# Designing a minibinder for 4-carboxymuconolactone decarboxylase

The target is a bacterial 4-carboxymuconolactone decarboxylase.

Target sequence: MSEENRRAAGEAMFERVYGAVVPVPPPEKRDTFVNGTIDHLFGEIWTRDVLDIRSRRLLILGAVLALGEVGIQEVQLRAALANGELTSDEAREILVFMVNYIGYPRASSFQQVLNRVLSDRE

Starting binder: SKEAEELLRKIAQEAKGDKKIYSLLEKAVEAVRKGDEDLFRRYFNEFMDEVIKSMPEDEPPLRIKVRKKLREFNNDPEAVLRIYEEVEQ

Modelled complex:
């Protein structure tokens, strides 16, 4: 895959995964870190077909729930719902399941994110 | 937007010749008729994925633009139903 094709694939994949919530970074915001994210994370890793996007999203949700990163939890949840990766009931099920692995303090933080996101969809 | 509706109308007309793509649109519309917005978004986003995969790979800005325009319908399933019915005539 050419470097131009990798960049283009990364931009398209970013748009597919996050574009409902976060715009593809504009050229003026692309430093070395952001370019590496577009080219490698999105252009080379997200584009692999061994795991589908929904599966990769669920893995990320598990990780950011365990880390307690509530801002990232919100971005992932809003993107997953907008993309049809998750229904509202499936999003609620994530809380019910994950409290058993991350404990009540972090699950309660996620519950606040979940309630806000689902309330905004009404 | 009027631009997004015209785009969807054109895409739906062209999709009549592709059973896989058109069936995803039909499933999304059926979800609208049932009032199931979550299921609508699931099938409509699958429809968008297949439409975009059918586009030439050498035009990434067009793919992004098309996805942005069609995404407007995530919160307007009734417009999708209306356009589908127009195309079926």
């Amino acid at each position: 895959m050419s470097e131009e094709n990798r960049r283009a694939a990364g931009e398209a994949m970013f748009e597919r995964v996050y574009g409902a919530v976060v715009p593809v970074p504009p050229p003026e915001k692309r430093d070395t870190f952001v370019n590496g994210t577009i080219d490698h994370l999105f252009g080379e890793i997200w584009t692999r077909d061994v795991l589908d996007i929904r599966s990769r999203r669920l893995l990320i949700l598990g990780a950011v729930l365990a880390l307690g990163e509530v801002g990232i939890q919100e971005v992932q949840l809003r993107a997953a719902l907008a993309n049809g990766e998750l229904t509202s009931d499936e999003a609620r099920e994530i809380l019910v399941f994950m409290v058993n692995y991350i404990g009540y303090p972090r699950a309660s933080s996620f519950q606040q994110v979940l309630n806000r996101v689902l309330s905004d969809r009404e | 937007s009027k631009e997004a509706e015209e785009l969807l109308r054109k895409i739906a007309q062209e999709a009549k010749g592709d059973k896989k793509i058109y069936s995803l649109l039909e499933k999304a519309v059926e979800a609208v008729r049932k009032g199931d917005e979550d299921l609508f978004r699931r099938y409509f986003n699958e429809f968008m994925d297949e439409v975009i995969k059918s586009m030439p790979e050498d035009e990434p800005p067009l793919r992004i633009k098309v996805r942005k325009k069609l995404r407007e319908f995530n919160n307007d399933p009734e417009a999708v139903l209306r356009i589908y019915e127009e195309v079926e005539q």

The structures and binding effects described here may be plausible, but all are computed, not measured.

## 1. N74L

In silico, the N74L mutant's affinity declines relative to the starting design, which remains our template. N74, on binder helix 4, hydrogen-bonds to the backbone of target A82. Leucine's side chain cannot make that bond, which may matter in this setting, but the mutant has no reliable bound structure to inspect.

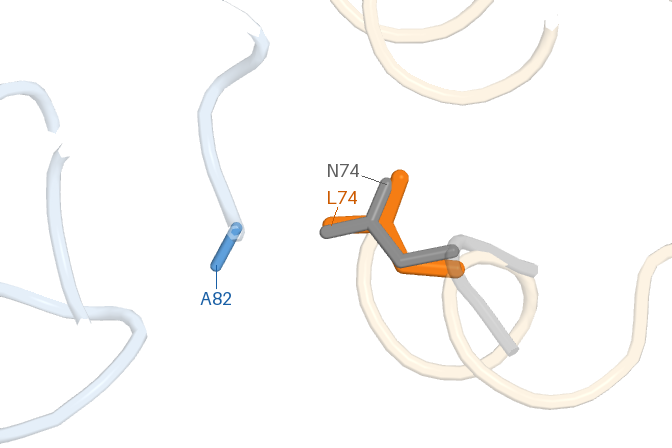
N74L beside target A82, with the old side chain in gray, the new one in orange and the target in blue. Only one of the repeated predictions is pictured each time, with dashes for its possible hydrogen bonds; the discussion ignores those that don't recur across predictions.

## 2. P61V + R67W + N74L

Against the target, P61V + R67W + N74L is predicted to perform better than the template. All three swaps lie on helix 4. R67 holds a positive charge uncomfortably near target R16, whereas tryptophan lays a neutral ring against target R16 and N83. L74 also rests on N83, and V61 only grazes target A8.

Relief of charge repulsion is a plausible explanation, though no swap can take sole credit. The trio becomes the template, including a leucine that fared poorly alone.

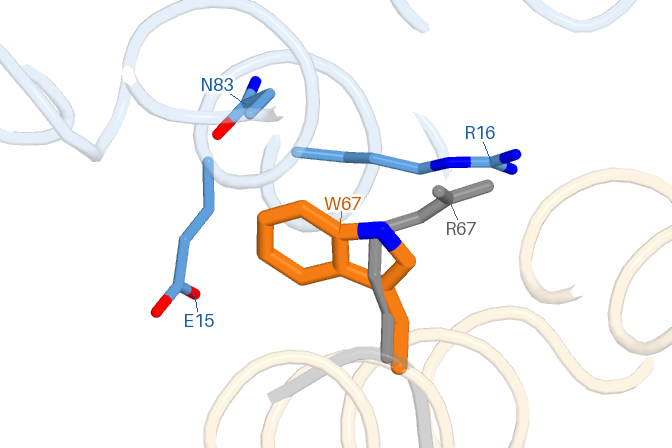
R67W with target E15, R16 and N83, the old binder overlaid on the new pose.

## 3. I52M + K53L + K68T

I52M + K53L + K68T weakens predicted binding. On helix 3, methionine gives up I52's contact with target R16, while L53 settles against the target's D49. On helix 4, threonine loses K68's salt bridge to target E15. The losses may outweigh the new packing, and the template stays.

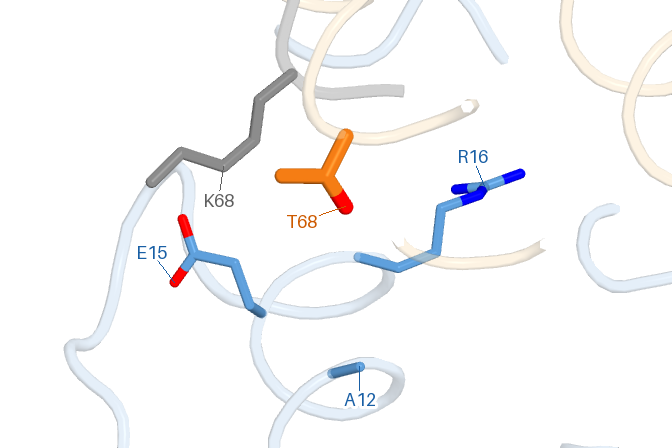
K68T near target A12, E15 and R16.

## 4. D49E + R71Q + L74A

It seems from the modelling that D49E + R71Q + L74A binds far less strongly than the template. Binder E49 preserves the salt bridge to target R16. However, glutamine drops R71's hydrogen bonds to target N83 and the A82 backbone, and the small A74 no longer reaches N83. A loosened hold on this end of a target helix is a likely cause.

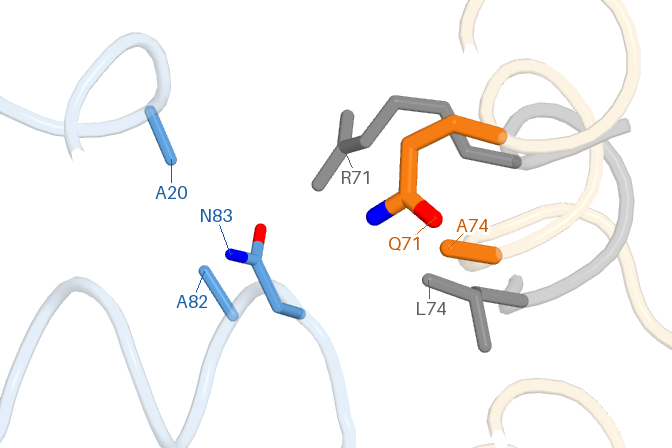
R71Q and L74A with target A20, A82 and N83.

## 5. R42W + E57R + W67D

With R42W + E57R + W67D in place, computed binding falls sharply, and no dependable complex emerges. In the template, R42 on helix 3 forms a salt bridge with target E90 and a hydrogen bond to the target E85 backbone, while W67 covers target R16 and N83. Replacing either could be costly. The loop swap E57R removes a negative charge near target D49, but any benefit is hidden.

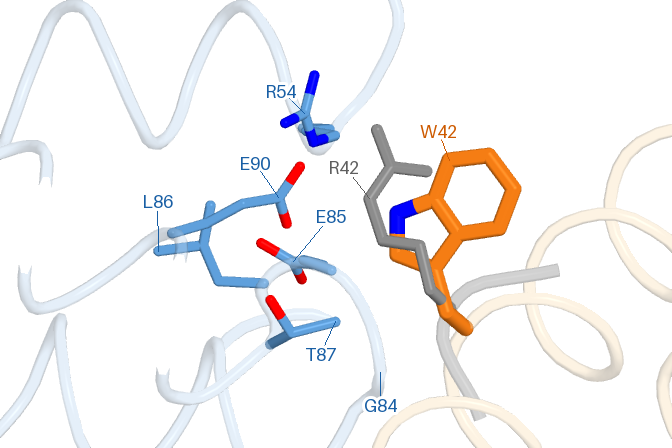
R42W among target R54, G84 through T87, and E90.

## 6. R41F

In silico, the R41F mutant's affinity drops far below the template's, leaving its placement uncertain. Although R41 on helix 3 sits near the positive target R121, it also donates hydrogen bonds to the backbone of target L81 and A82. A phenyl ring cannot do that, suggesting that a polar side chain is worth the nearby like charge.

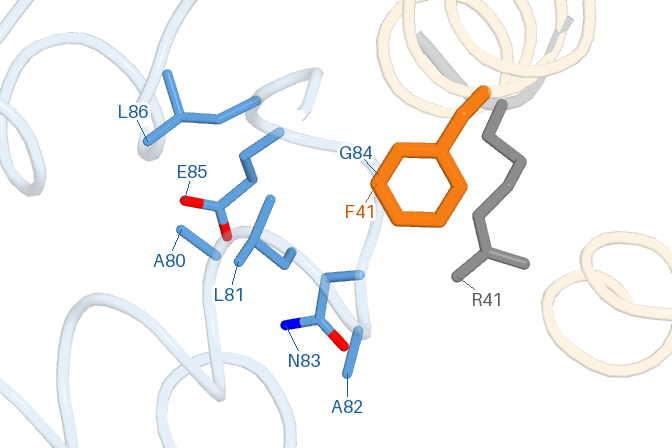
R41F overlaid on the earlier design's pose, beside target A80 through L86.

## 7. R42P + D58K + R71Q

Against the target, R42P + D58K + R71Q is expected to perform much worse than the template. The mutant removes two hydrogen-bonding arginines, and proline may also distort helix 3. Loop residue D58 only brushes target N5, making it a less obvious suspect. Without a trustworthy bound structure, these remain guesses.

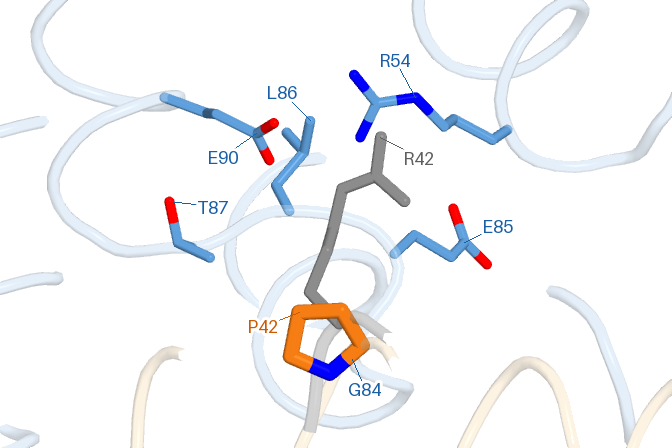
R42P with target R54, G84 through T87, and E90.

## 8. P60D

P60D is predicted to weaken binding. Early in helix 4, proline nestles against target A8 and A9, while aspartate keeps only the A9 contact. Alanine methyl groups offer a charge nothing to pair with, so this patch probably prefers the nonpolar ring.

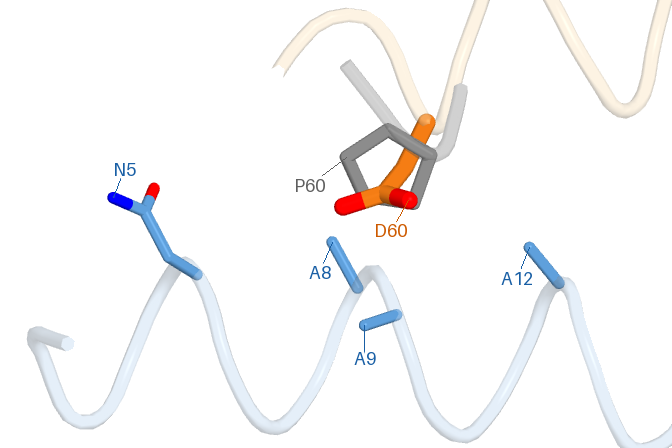
P60D facing target N5, A8, A9 and A12.

## 9. N45Y

The modelled N45Y mutant seems to bind about as strongly as the template. On helix 3, tyrosine retains asparagine's packing against target G84 and E85 but loses its hydrogen bond to the target N83 backbone. The larger surface may compensate. The swap is not carried forward.

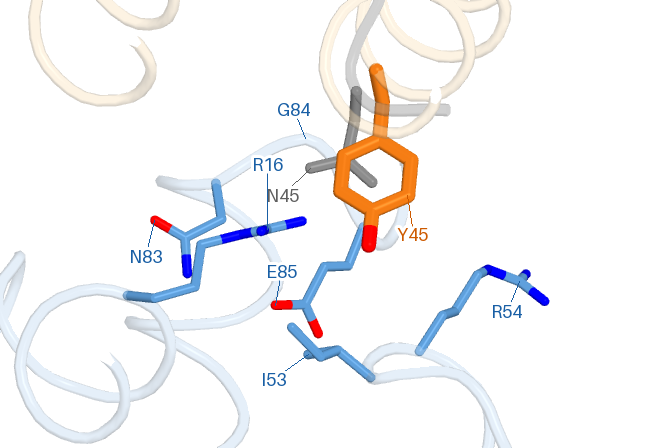
N45Y with target R16, I53, R54 and N83 through E85.

## 10. R42S

With R42S in place, predicted binding falls steeply, and the binder finds no convincing position. This single swap removes the arginine that lies against target R54 and T87, bonds to the E85 backbone and pairs with E90. Serine may simply be too short to engage this region, though which lost contact matters most is unclear.

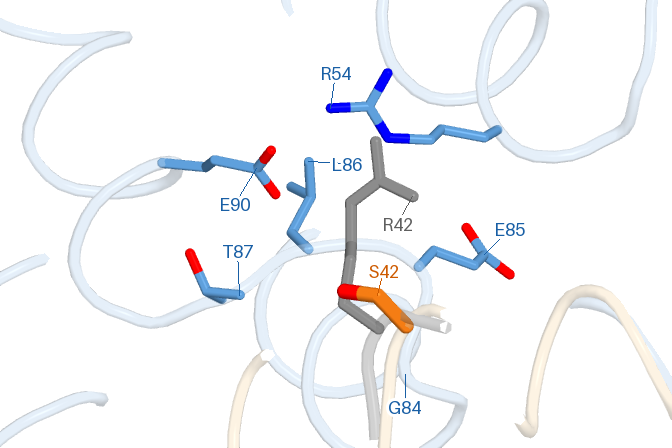
R42S near target R54, G84 through T87, and E90.

## 11. I64R

In silico, the I64R mutant's affinity improves over the template's. Isoleucine on helix 4 touches target A12, E15 and R16. Arginine keeps the A12 and E15 contacts, reaches target V24 and adds a salt bridge to E15. Its long stem apparently does the packing job while its charged tip complements the acid.

Nearby, binder W67 and R71 also pick up contacts with target E15. I64R joins the template.

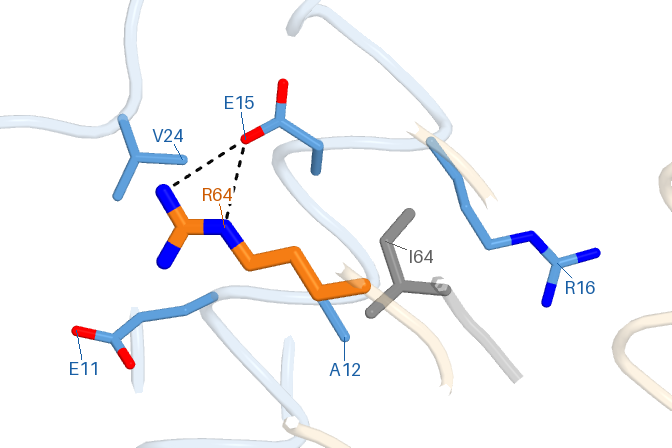
I64R with target E11, A12, E15, R16 and V24.

## 12. Y22F

Against the target, Y22F is predicted to perform on par with the template. Neither ring makes a lasting target contact from this spot on helix 2, so the hydroxyl probably has little bearing on the interface. The template keeps Y22.

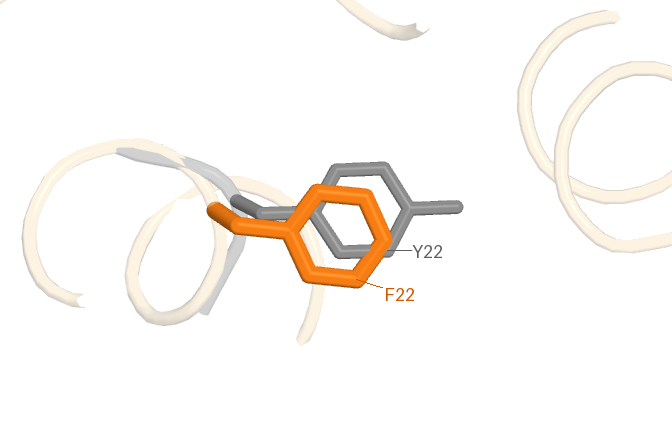
Y22F, with no target residue close enough to draw.

## 13. K68T

K68T has essentially no effect on computed binding and is not adopted. Both side chains lean on target E15. Unlike the lysine replaced in mutant 3, the current K68 has no salt bridge to lose, and binder R64 now pairs with that glutamate. This result therefore cannot settle the swap's role in the earlier mutant.

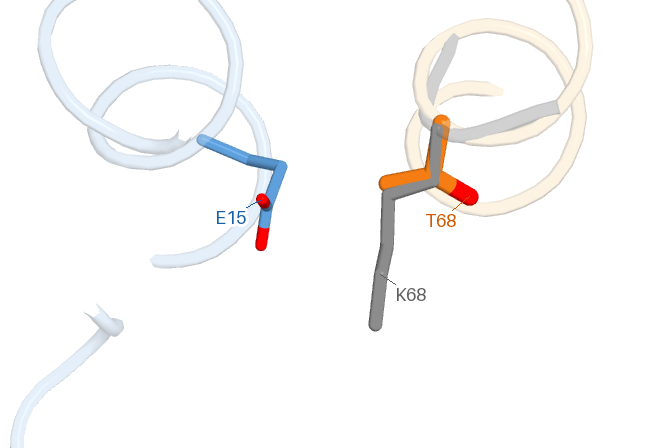
K68T beside target E15.

## 14. R42N + N45Y + L74S

It seems that R42N + N45Y + L74S binds about as strongly as the template in the predictions. N42 loses the salt bridge to target E90 but retains a hydrogen bond to the target G84 backbone. Y45 spreads across target N83, G84 and E85, while S74 merely skims target A82. Binder D38 gains a hydrogen bond to target S88.

So R42 is replaceable in some settings. Asparagine may hold the target loop where serine could not, or the other changes may compensate. The template is unchanged.

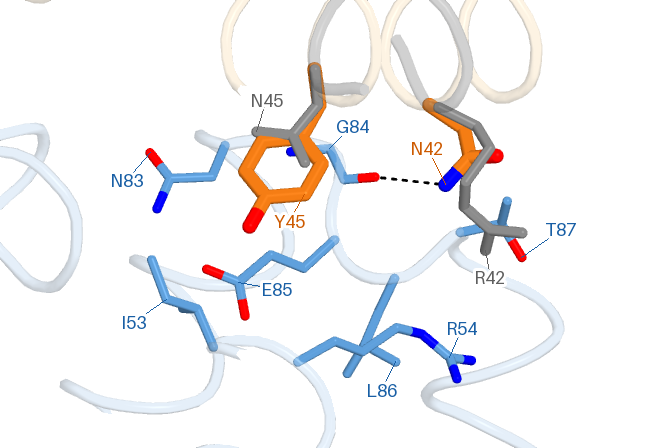
N45Y and R42N with target I53, R54 and N83 through T87.

## 15. I52D + D58T + R64V

With I52D + D58T + R64V in place, modelled binding falls a long way. Valine gives up R64's salt bridge to target E15 and its reach to V24, and T58 loses a faint touch on target N5. D52 gains a salt bridge to target R16, yet this does not rescue the mutant. Losing R64 probably hurts, given mutant 11, but the new acid could carry its own cost.

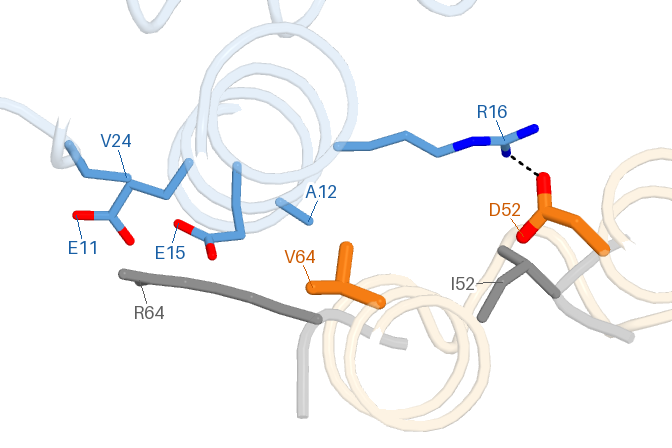
R64V and I52D with target E11, A12, E15, R16 and V24.

## 16. R71H

In silico, the R71H mutant's affinity is on par with the template's. R71 now bonds to both the side chain and backbone of target E15 and lies over target G19 and A20. Histidine instead hydrogen-bonds to target N83, while binder R41 regains its bonds to the target L81 and A82 backbone. One polar network may be substituting for another. R71 stays.

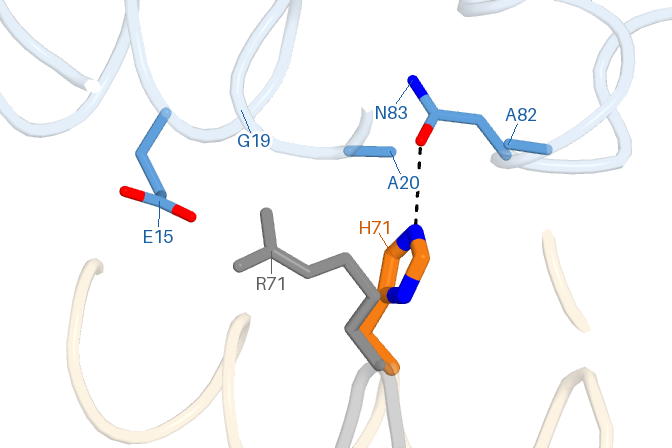
R71H with target E15, G19, A20, A82 and N83.

## 17. R41E + R71K + L74R

Against the target, R41E + R71K + L74R is computed to perform far worse than the template, with no credible bound arrangement. Reversing the charge near target R121 looks attractive on paper, but glutamate cannot donate hydrogen bonds as arginine does. Lysine may not reproduce R71's hold on target E15, and R74 puts a charge where leucine meets target N83. Their effects cannot be separated.

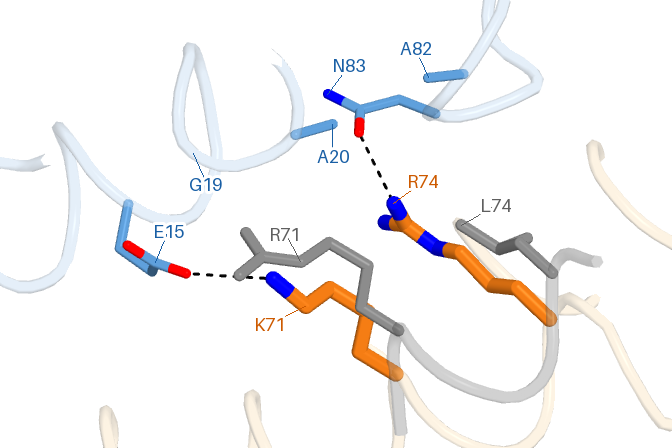
R71K and L74R near target E15, G19, A20, A82 and N83.

## 18. D49Q

D49Q improves predicted binding and enters the template. On helix 3, aspartate's salt bridge to target R16 becomes a hydrogen bond from neutral glutamine. The contacts alone do not explain the gain. Perhaps the amide meets R16 at a better angle, or sheds its surrounding water more easily than an acid does.

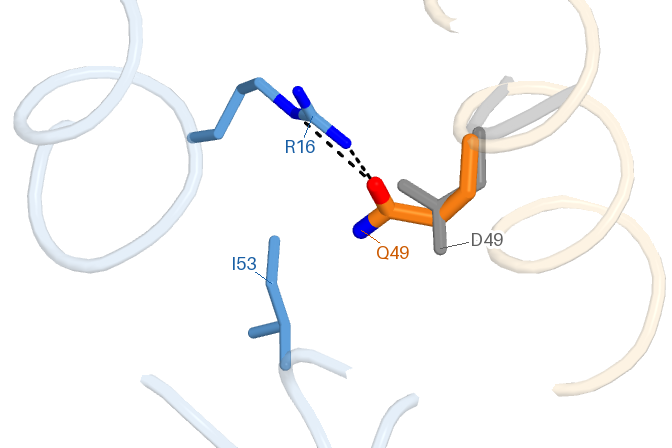
D49Q with target R16 and I53.

## 19. Q49W

The modelled Q49W mutant seems to bind far less strongly than the template. Tryptophan touches target M13, R16 and I53, but the hydrogen bond to R16 disappears, as does binder I52's packing against it. The bulky ring may disrupt the fit around that arginine even as it reaches new neighbors. Q49 stays.

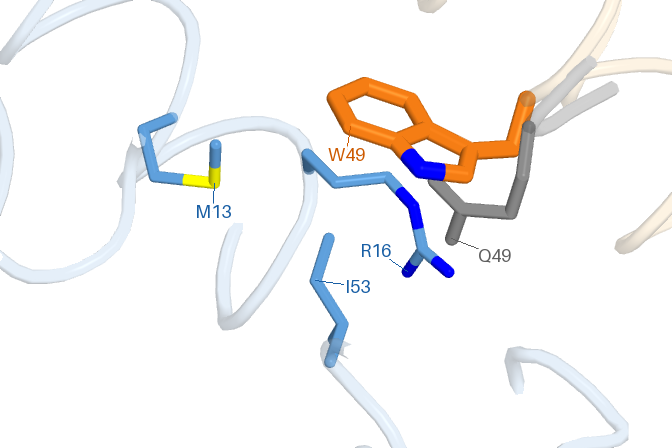
Q49W with target M13, R16 and I53.

## What this target wants from a binder

The best design is mutant 18, which carries D49Q + P61V + I64R + R67W + N74L. It is predicted to bind far better than the starting design, with a confidently modelled interface.

Final sequence: SKEAEELLRKIAQEAKGDKKIYSLLEKAVEAVRKGDEDLFRRYFNEFMQEVIKSMPEDEPVLRRKVWKKLREFLNDPEAVLRIYEEVEQ

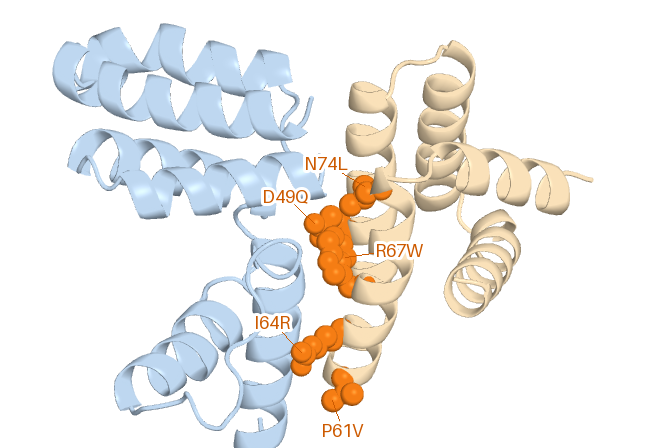
The whole final complex, with the target in pale blue, the binder in pale orange and side chains that differ from the start as orange spheres.

The predictions favor a binder whose helices 3 and 4 engage two target patches. Around target E15 and R16, they favor arginine at binder position 64 to pair with the glutamate, and neutral partners for R16: hydrogen-bonding Q49, with I52 and W67 for packing. Support for the last two comes only from combined swaps. Nearby, nonpolar binder P60 suits target A8 and A9.

Around target L81 through E90, the predictions favor arginines at binder positions 41 and 42, although N42 is tolerated in one combination. Binder position 45 accepts asparagine or tyrosine, and position 71, between the patches, accepts arginine or histidine. Binder L74 fits against target N83 alongside its companion swaps but is unfavorable alone.

The changes to avoid, by these predictions, are an acid at binder position 60, phenylalanine at 41, a side chain as short as serine at 42 and a bulky ring at 49. An extra salt bridge or a broader contact surface is no guarantee of better predicted binding.